Side-chain replacements in an antibody Fv against Bacillales thioredoxin

The starting design is a 232-residue antibody Fv, modelled against thioredoxin from Bacillales so that its loops cover a patch of helix, strand and loop. The structures and every change in binding described here come from computation, not measurement.

Target sequence: MKELQENELESIKDDVYLLYLYTPFCGTCQLAAKMLSVAEEMLPGVAFYKNNVNYSPVFAKAFQIESVPCFLLFKDGKLVEKGYAFRSVSYLYELIKQKTSETSSM

Starting design: VH: EVQLVQSGAEVKKPGESLKISCKGSGYNFINSMIGWVRQMPGKGLEWMGDIQIILSKTYYSEKFKVQVTISADKSISTAYLQWSSLKASDTAMYYCAREDSIAYRPYDYWGQGTLVTVSS VL: DIVMTQTPLSLSVTPGQPASISCRSSQSLLSNYGRNDLHWYLQKPGQSPQLLIYEVSKRFEGVPDRFSGSGSGTDFTLKISRVEAEDVGVYYCMQDVQRPYTFGQGTKVEIK

The two are predicted to dock like this:
Amino acid sequence: MKELQENELESIKDDVYLLYLYTPFCGTCQLAAKMLSVAEEMLPGVAFYKNNVNYSPVFAKAFQIESVPCFLLFKDGKLVEKGYAFRSVSYLYELIKQKTSETSSM
Amino acid sequence: EVQLVQSGAEVKKPGESLKISCKGSGYNFINSMIGWVRQMPGKGLEWMGDIQIILSKTYYSEKFKVQVTISADKSISTAYLQWSSLKASDTAMYYCAREDSIAYRPYDYWGQGTLVTVSS
Amino acid sequence: DIVMTQTPLSLSVTPGQPASISCRSSQSLLSNYGRNDLHWYLQKPGQSPQLLIYEVSKRFEGVPDRFSGSGSGTDFTLKISRVEAEDVGVYYCMQDVQRPYTFGQGTKVEIK
């Protein structure tokens, strides 16, 4: 996952991406990052970025980030998921796939 | 209290440029989207496009994509709708409306509207 | 583009009587997020549109309980159990499932 600073968040050109929010000394963040790295390999249509929330106070306030680890999933400029529960690689894969695929009638 | 205050009515001639504004207050402006909606005299509502403020990403209805530019200035909590060359057919009421990205409220607050009149 | 079709386009109602407005979409409005992204707005004479109902059936803050919404998929209904003089105006359905967002043509409600 590519590290982004707060001022780089405006430069994201992808229509579909996940932003992972963490702090360096968060043990649960290290596990979450490992799970997301595997999910990233399984989801080539979704760009994955990470941000150290300690250096992103304006962004954290704007999106009401209450704890880490946290992920934000964006599709076409809309926030489609804000999650604090990572559970498993399978869970993340299915959630991200469901939230970022085209709408179907069935 | 959430408010969107738009710039005042405009009377213009064909070929002139125009930039109208929508200033948000009473909430954290940068965690929202601002959409622009046209209402031609006696007609219904037409979505023109929107901007995700924190991301500076703009989206346009294909009908309006080459006609207008949507932008924002985060430092003064203001979104803009801009024409480089107005036409008489641009005579309409223009509304801004917000969507709260966190609580998901689709266009829960609207500006008072800006009447644009384009005539020779 | 998702086409939104309202019926009727005009409605004349005796005060205190019910009113019903239909909105039909050209494709399903059920998003991948599990939301039905269909909303209702009222534009009173000379005013900006105001949100009444979001996500099919959720009343926005301050909206009287005589307003109710129902439906799913492609067929949606707004009901006013007892029309009052303050309810006059044009009612619009809107979808934000996908861009471009689209409105119905509007239903003008009048008191007769």

Numbering runs sequentially along each chain and follows no antibody scheme. Heavy Ile30, Asn31, Ile54 and Ile102 sit against the mostly helical target stretch from Phe59 to Gln64. CDR-H2 also reaches the target loops around Asp14 and Asp76. Target Lys78 meets heavy Glu99, light Asp96 and light Tyr101, while CDR-L1 lies by the target's C-terminal end. Each step is built on and compared with the best design so far, which I call the template.

The first step is heavy p.Leu55Thr in CDR-H2, where the leucine rests against target Phe74. The replacement is predicted to be unfavorable for binding, so the template stays. The variant cannot be placed reliably on the target, leaving its contacts unknown. Threonine may be too short and polar for this aromatic neighbor.

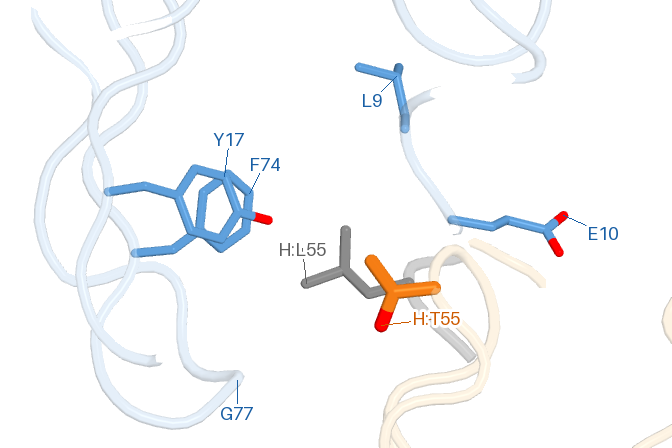
Heavy p.Leu55Thr laid onto the earlier design's pose, with the old side chain gray, the new one orange, and target residues including Tyr17 and Phe74 blue. Throughout, dashed lines are the polar contacts of just the one model drawn; the description keeps to bonds found in a majority of the models.

Next is heavy p.Asn28Thr in CDR-H1, where the asparagine only grazes target Lys61 and Ala62. The model's verdict is improved binding, and this variant becomes the template. Thr28 has no consistent target contact, and heavy Asn31 loses its hydrogen bond to the Ala62 backbone, so the contacts do not explain the gain.

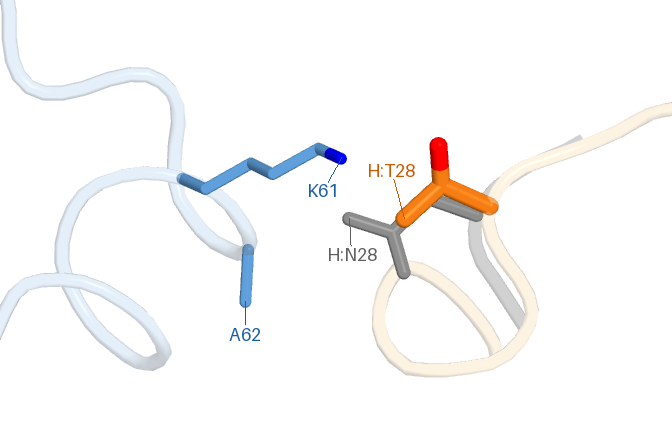
Heavy p.Asn28Thr beside target Lys61 and Ala62.

Heavy p.Leu55Thr now comes up on the Thr28 template, again replacing a leucine that leans on target Phe74. Think of it as a large predicted downgrade to binding; Leu55 stays. Once more there is no trustworthy placement, but the agreement across both backgrounds suggests that leucine's nonpolar reach is useful here.

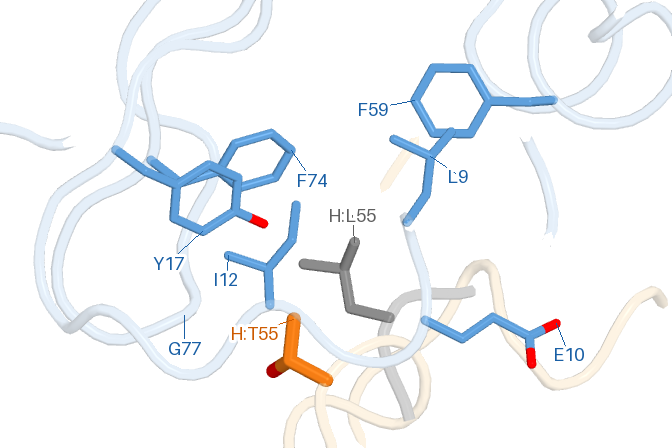
Heavy p.Leu55Thr with target Leu9, Tyr17, Phe59 and Phe74.

Heavy p.Tyr59Lys changes a CDR-H2 tyrosine that lies against target Asp76 and Gly77 and hydrogen bonds to their backbone. Compared with the template, it produces looser predicted binding and is dropped. The lysine forms a salt bridge with target Asp15 and still touches Asp76, but the backbone bonds and Gly77 packing are gone. A flexible charge pair probably cannot repay the loss of a ring that both covers and bonds to this loop.

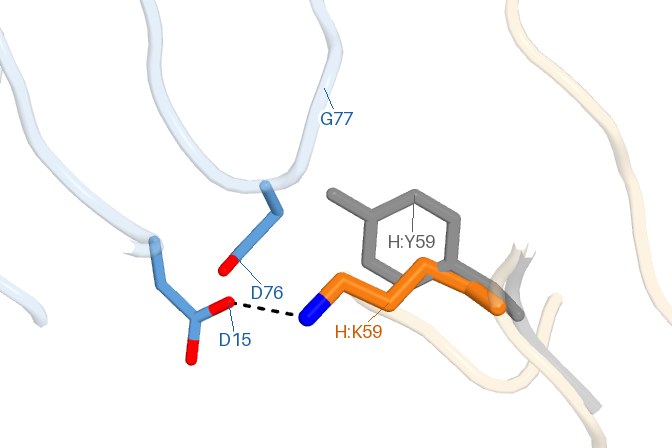
Heavy p.Tyr59Lys with target Asp15, Asp76 and Gly77.

Heavy p.Ser56Asp, also in CDR-H2, replaces a serine in marginal contact with target Glu10. It yields a binder expected to grip the target far less firmly, so Ser56 remains. No dependable bound arrangement emerges. Repulsion between the new carboxylate and Glu10 is a plausible cause.

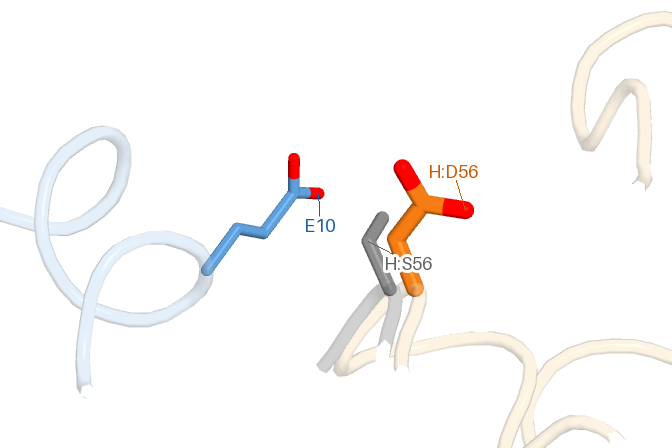
Heavy p.Ser56Asp next to target Glu10.

Heavy p.Tyr59Asp returns to the tyrosine on target Asp76 and Gly77. What this variant does to computed binding is reduce it sharply, and the template keeps Tyr59. Its position on the target is too uncertain to read contacts from. Like lysine, aspartate lacks the ring, and it may also repel the nearby target Asp15 and Asp76.

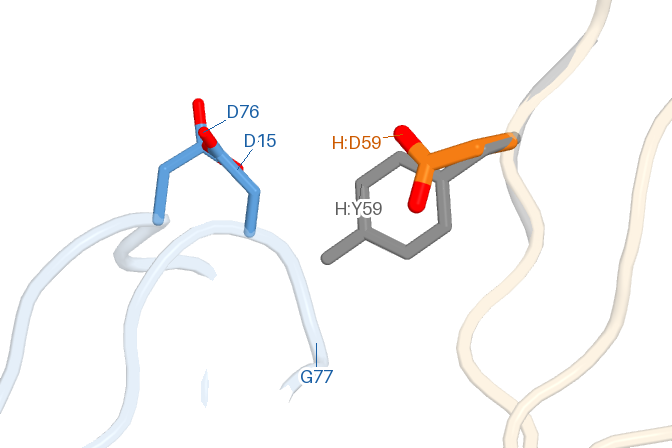
Heavy p.Tyr59Asp laid onto the earlier design's pose, with target Asp15, Asp76 and Gly77.

Heavy p.Asn31Ser alters a CDR-H1 residue resting on target Ala62. It is favorable for predicted binding and joins Thr28 in the template. Serine keeps the Ala62 contact, and heavy Thr28 now settles against that alanine too. The smaller side chain likely lets the loop sit closer to the helix.

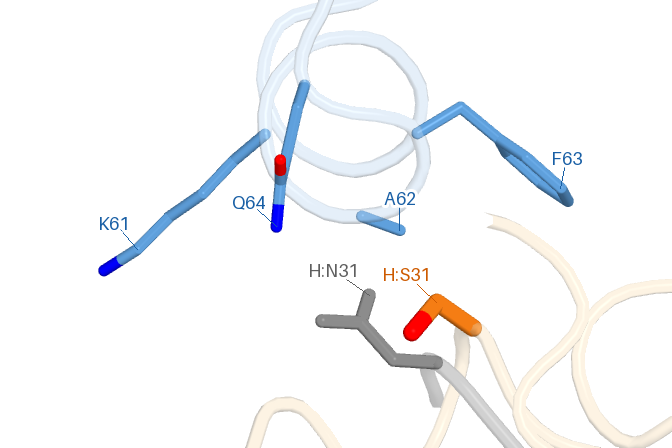
Heavy p.Asn31Ser with target Lys61, Ala62, Phe63 and Gln64.

Heavy p.Glu99Asp shortens the CDR-H3 acid that forms a salt bridge with target Lys78. The model reports impaired binding, so Glu99 is retained. Asp99 hardly reaches the lysine. Since the charge is unchanged, the likely issue is length: glutamate's extra methylene brings the carboxylate within pairing distance.

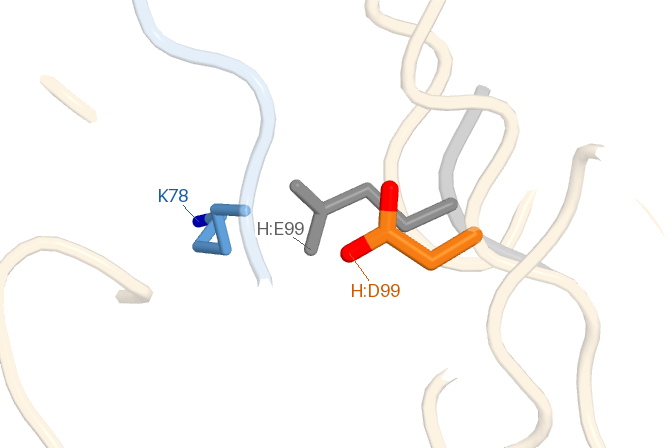
Heavy p.Glu99Asp and target Lys78.

Heavy p.Lys57Leu replaces a CDR-H2 lysine that, in this template, hydrogen bonds to the backbone of target Asp14 and pairs with Asp15. Think of it as a major downgrade in modelled binding, and it is not carried forward. The model finds no convincing placement. Leucine can make neither polar interaction, which presumably leaves it poorly matched to this acidic loop.

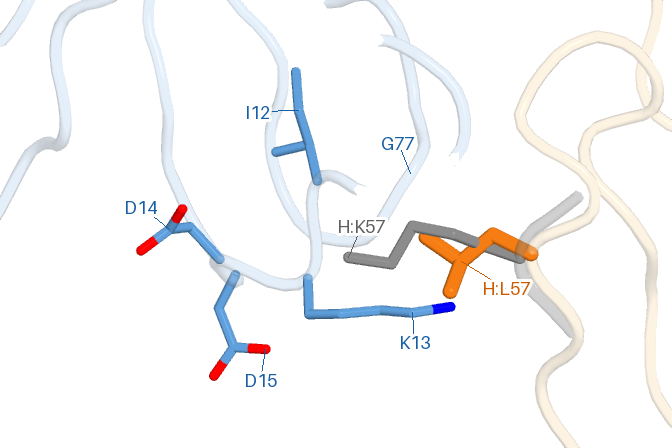
Heavy p.Lys57Leu with target Ile12, Lys13, Asp14 and Asp15.

Heavy p.Ile54Phe changes the CDR-H2 isoleucine that nestles against target Phe59 and Phe63. Compared with the template, it produces tighter predicted binding, and Phe54 is carried forward with Thr28 and Ser31. The ring keeps those aromatic partners and extends to target Leu9 and Glu10. Heavy Ser31 gains a hydrogen bond to the target Ala62 backbone and contact with Phe63, while light Asn32 gains a backbone hydrogen bond to target Gln98. The larger, flat side chain seems to fill the space between the two helices more completely.

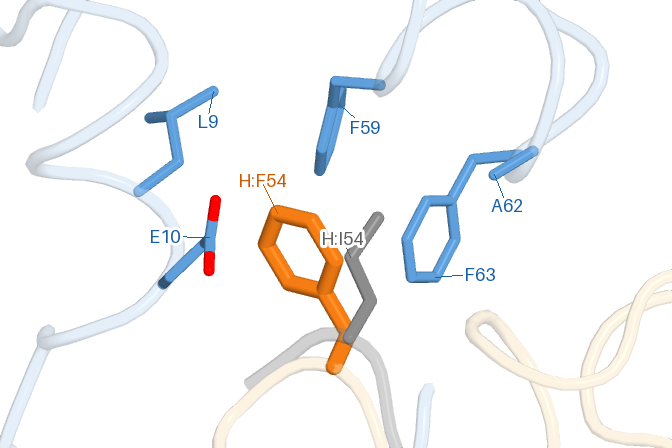
Heavy p.Ile54Phe among target Leu9, Glu10, Phe59 and Phe63.

Heavy p.Ser101Gly removes a CDR-H3 side chain at a position that just brushes target Leu79. It yields a binder predicted to grip about as firmly, and the template is unchanged. Glycine also just brushes Leu79. Light Asp96 gains a backbone hydrogen bond to target Lys78, while heavy Met33 and Lys57 lose their packing against target Lys78 and Lys13, respectively. The serine hydroxyl apparently contributes little.

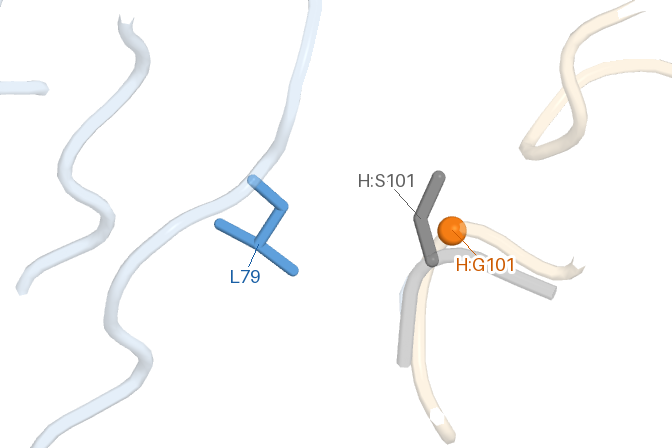
Heavy p.Ser101Gly near target Leu79.

Heavy p.Phe54Leu replaces the ring that spans target Leu9, Glu10, Phe59 and Phe63. Its effect on predicted binding is to reduce it greatly, so Phe54 stays. Leucine holds only Phe59 and Phe63, as isoleucine does. Heavy Leu55 picks up target Leu9, but heavy Ser31 loses Phe63 and heavy Lys57 loses its hold on target Lys13. Hydrophobicity alone appears insufficient without the ring's size and shape.

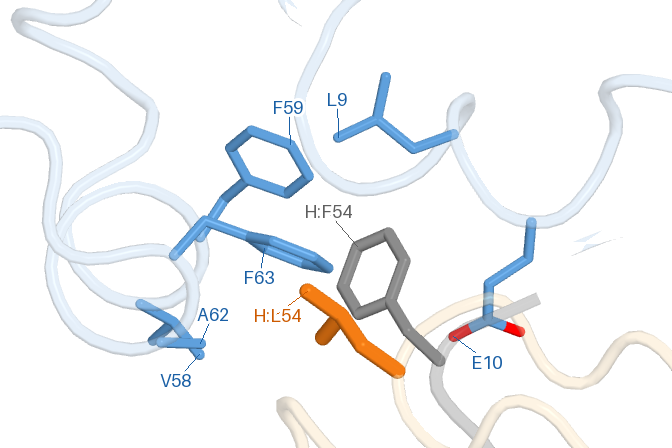
Heavy p.Phe54Leu among target Leu9, Glu10, Phe59 and Phe63.

Light p.Arg99Ser changes the CDR-L3 arginine that hydrogen bonds to the backbone of target Asp76. It is computed to be strongly unfavorable for binding and is set aside. Serine makes no lasting target contact. Heavy Tyr59 also loses its bond to Asp76, and light Asn32 its bond to target Ser101, despite some new packing elsewhere on target Gly77 and Lys78. A long, positive hydrogen bond donor probably helps hold the Asp76 loop in place for both chains.

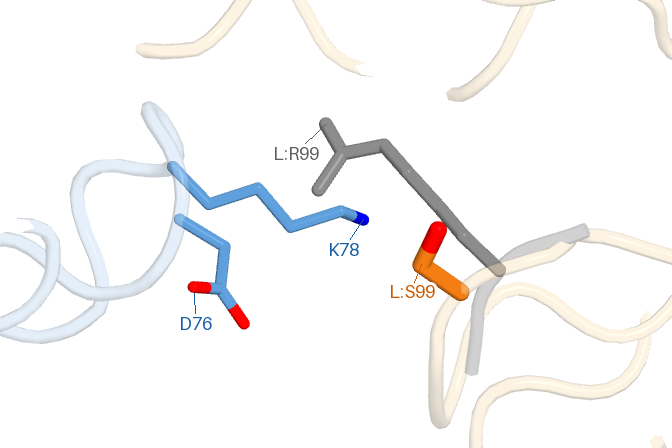
Light p.Arg99Ser with target Asp76 and Lys78.

Heavy p.Ser31Met replaces the serine that now bonds to the target Ala62 backbone and fits against Ala62 and Phe63. The model's output is severely impaired binding, so Ser31 remains. Methionine only skims these residues and lacks the hydrogen bond, and light Asn32 loses a bond to the backbone of target Glu102. With serine also ahead of asparagine, the position looks suited to something small and polar.

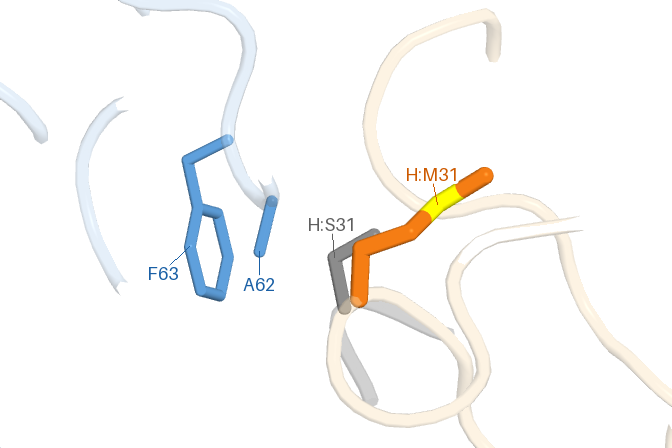
Heavy p.Ser31Met beside target Ala62 and Phe63.

Heavy p.Phe54Pro again exchanges the ring lying on target Leu9, Glu10, Phe59 and Phe63. Think of this as a steep downgrade in expected binding; the template stands. Proline retains only Phe63. Heavy Leu55 and Lys57 find new contacts with target Phe63 and Ile12, respectively, but heavy Thr28 and Ser31 lose their packing on the helix. Proline probably underfills the site, and its constrained backbone may reshape the loop.

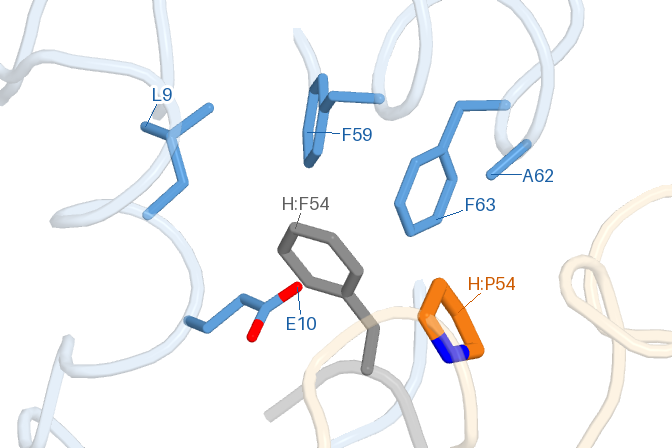
Heavy p.Phe54Pro with target Leu9, Glu10, Phe59, Ala62 and Phe63.

Heavy p.Leu55Tyr enlarges a leucine that, in the present template, only lightly touches target Leu9, Glu10, Tyr17 and Phe74. It produces looser modelled binding than the template and is not kept. Tyrosine presses against Glu10, Tyr17 and Phe74 and hydrogen bonds to Tyr17, yet heavy Lys57 loses its packing on target Lys13 and its bond to the Asp14 backbone. The added bulk may win local contacts at the expense of a more valuable neighbor.

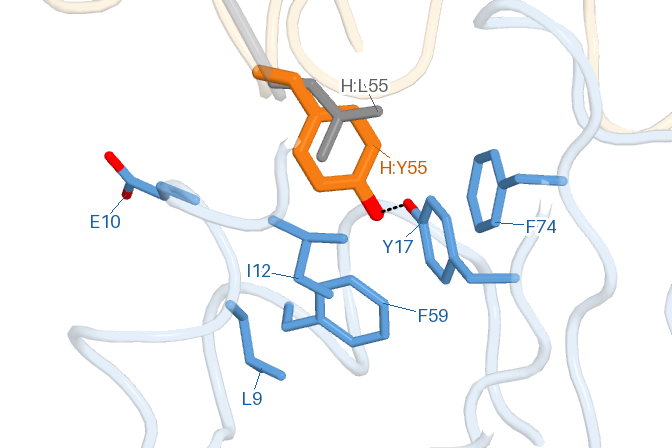
Heavy p.Leu55Tyr with target Leu9, Glu10, Tyr17 and Phe74.

Heavy p.Tyr104Arg replaces a CDR-H3 tyrosine in glancing contact with target Lys78. The resulting binder is predicted to grip about as firmly as the template, which keeps Tyr104. Arginine bonds to the backbone of target Val80, and light Asn32 gains packing on target Gln98, but the new positive charge sits near target Lys99. The gains and the repulsion may roughly cancel.

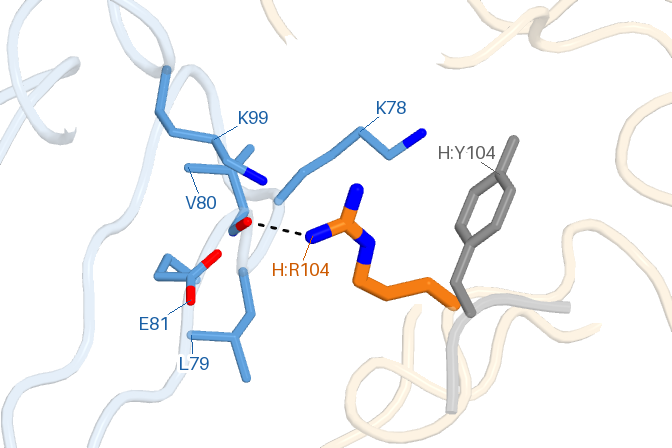
Heavy p.Tyr104Arg with target Lys78, Val80 and Lys99.

The best design of the series is heavy p.Asn28Thr + p.Asn31Ser + p.Ile54Phe, with the light chain unchanged. Its predicted binding is far better than that of the starting design, although confidence in the modelled interface is only moderate.

Final design: VH: EVQLVQSGAEVKKPGESLKISCKGSGYTFISSMIGWVRQMPGKGLEWMGDIQIFLSKTYYSEKFKVQVTISADKSISTAYLQWSSLKASDTAMYYCAREDSIAYRPYDYWGQGTLVTVSS VL: DIVMTQTPLSLSVTPGQPASISCRSSQSLLSNYGRNDLHWYLQKPGQSPQLLIYEVSKRFEGVPDRFSGSGSGTDFTLKISRVEAEDVGVYYCMQDVQRPYTFGQGTKVEIK

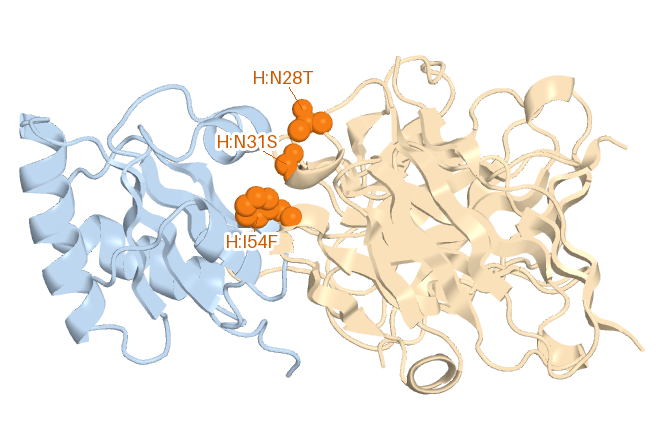
The whole final complex, with the target pale blue, the binder pale orange, and the side chains that differ from the start as orange spheres.

So what does this target want? On its helical patch, the predictions favor phenylalanine at heavy 54, reaching from target Leu9 and Glu10 to Phe59 and Phe63, over isoleucine, leucine or proline. They favor a small hydrogen bonding serine at heavy 31 against target Ala62, and threonine at heavy 28 for less clear reasons. At heavy 55, medium-sized, nonpolar leucine is preferred to both threonine and tyrosine.

Around the acidic loops, the predictions favor side chains long enough to bond to the target backbone: lysine at heavy 57, tyrosine at heavy 59 and arginine at light 99. Target Lys78 is better served by glutamate than aspartate at heavy 99, with light Asp96 and Tyr101 as untested partners. Heavy 101 and 104 each tolerate the one replacement tried. The predictions argue against adding acids beside target Glu10 or Asp76, shortening the side chains that make those polar links, and adding bulk at heavy 31 or 55.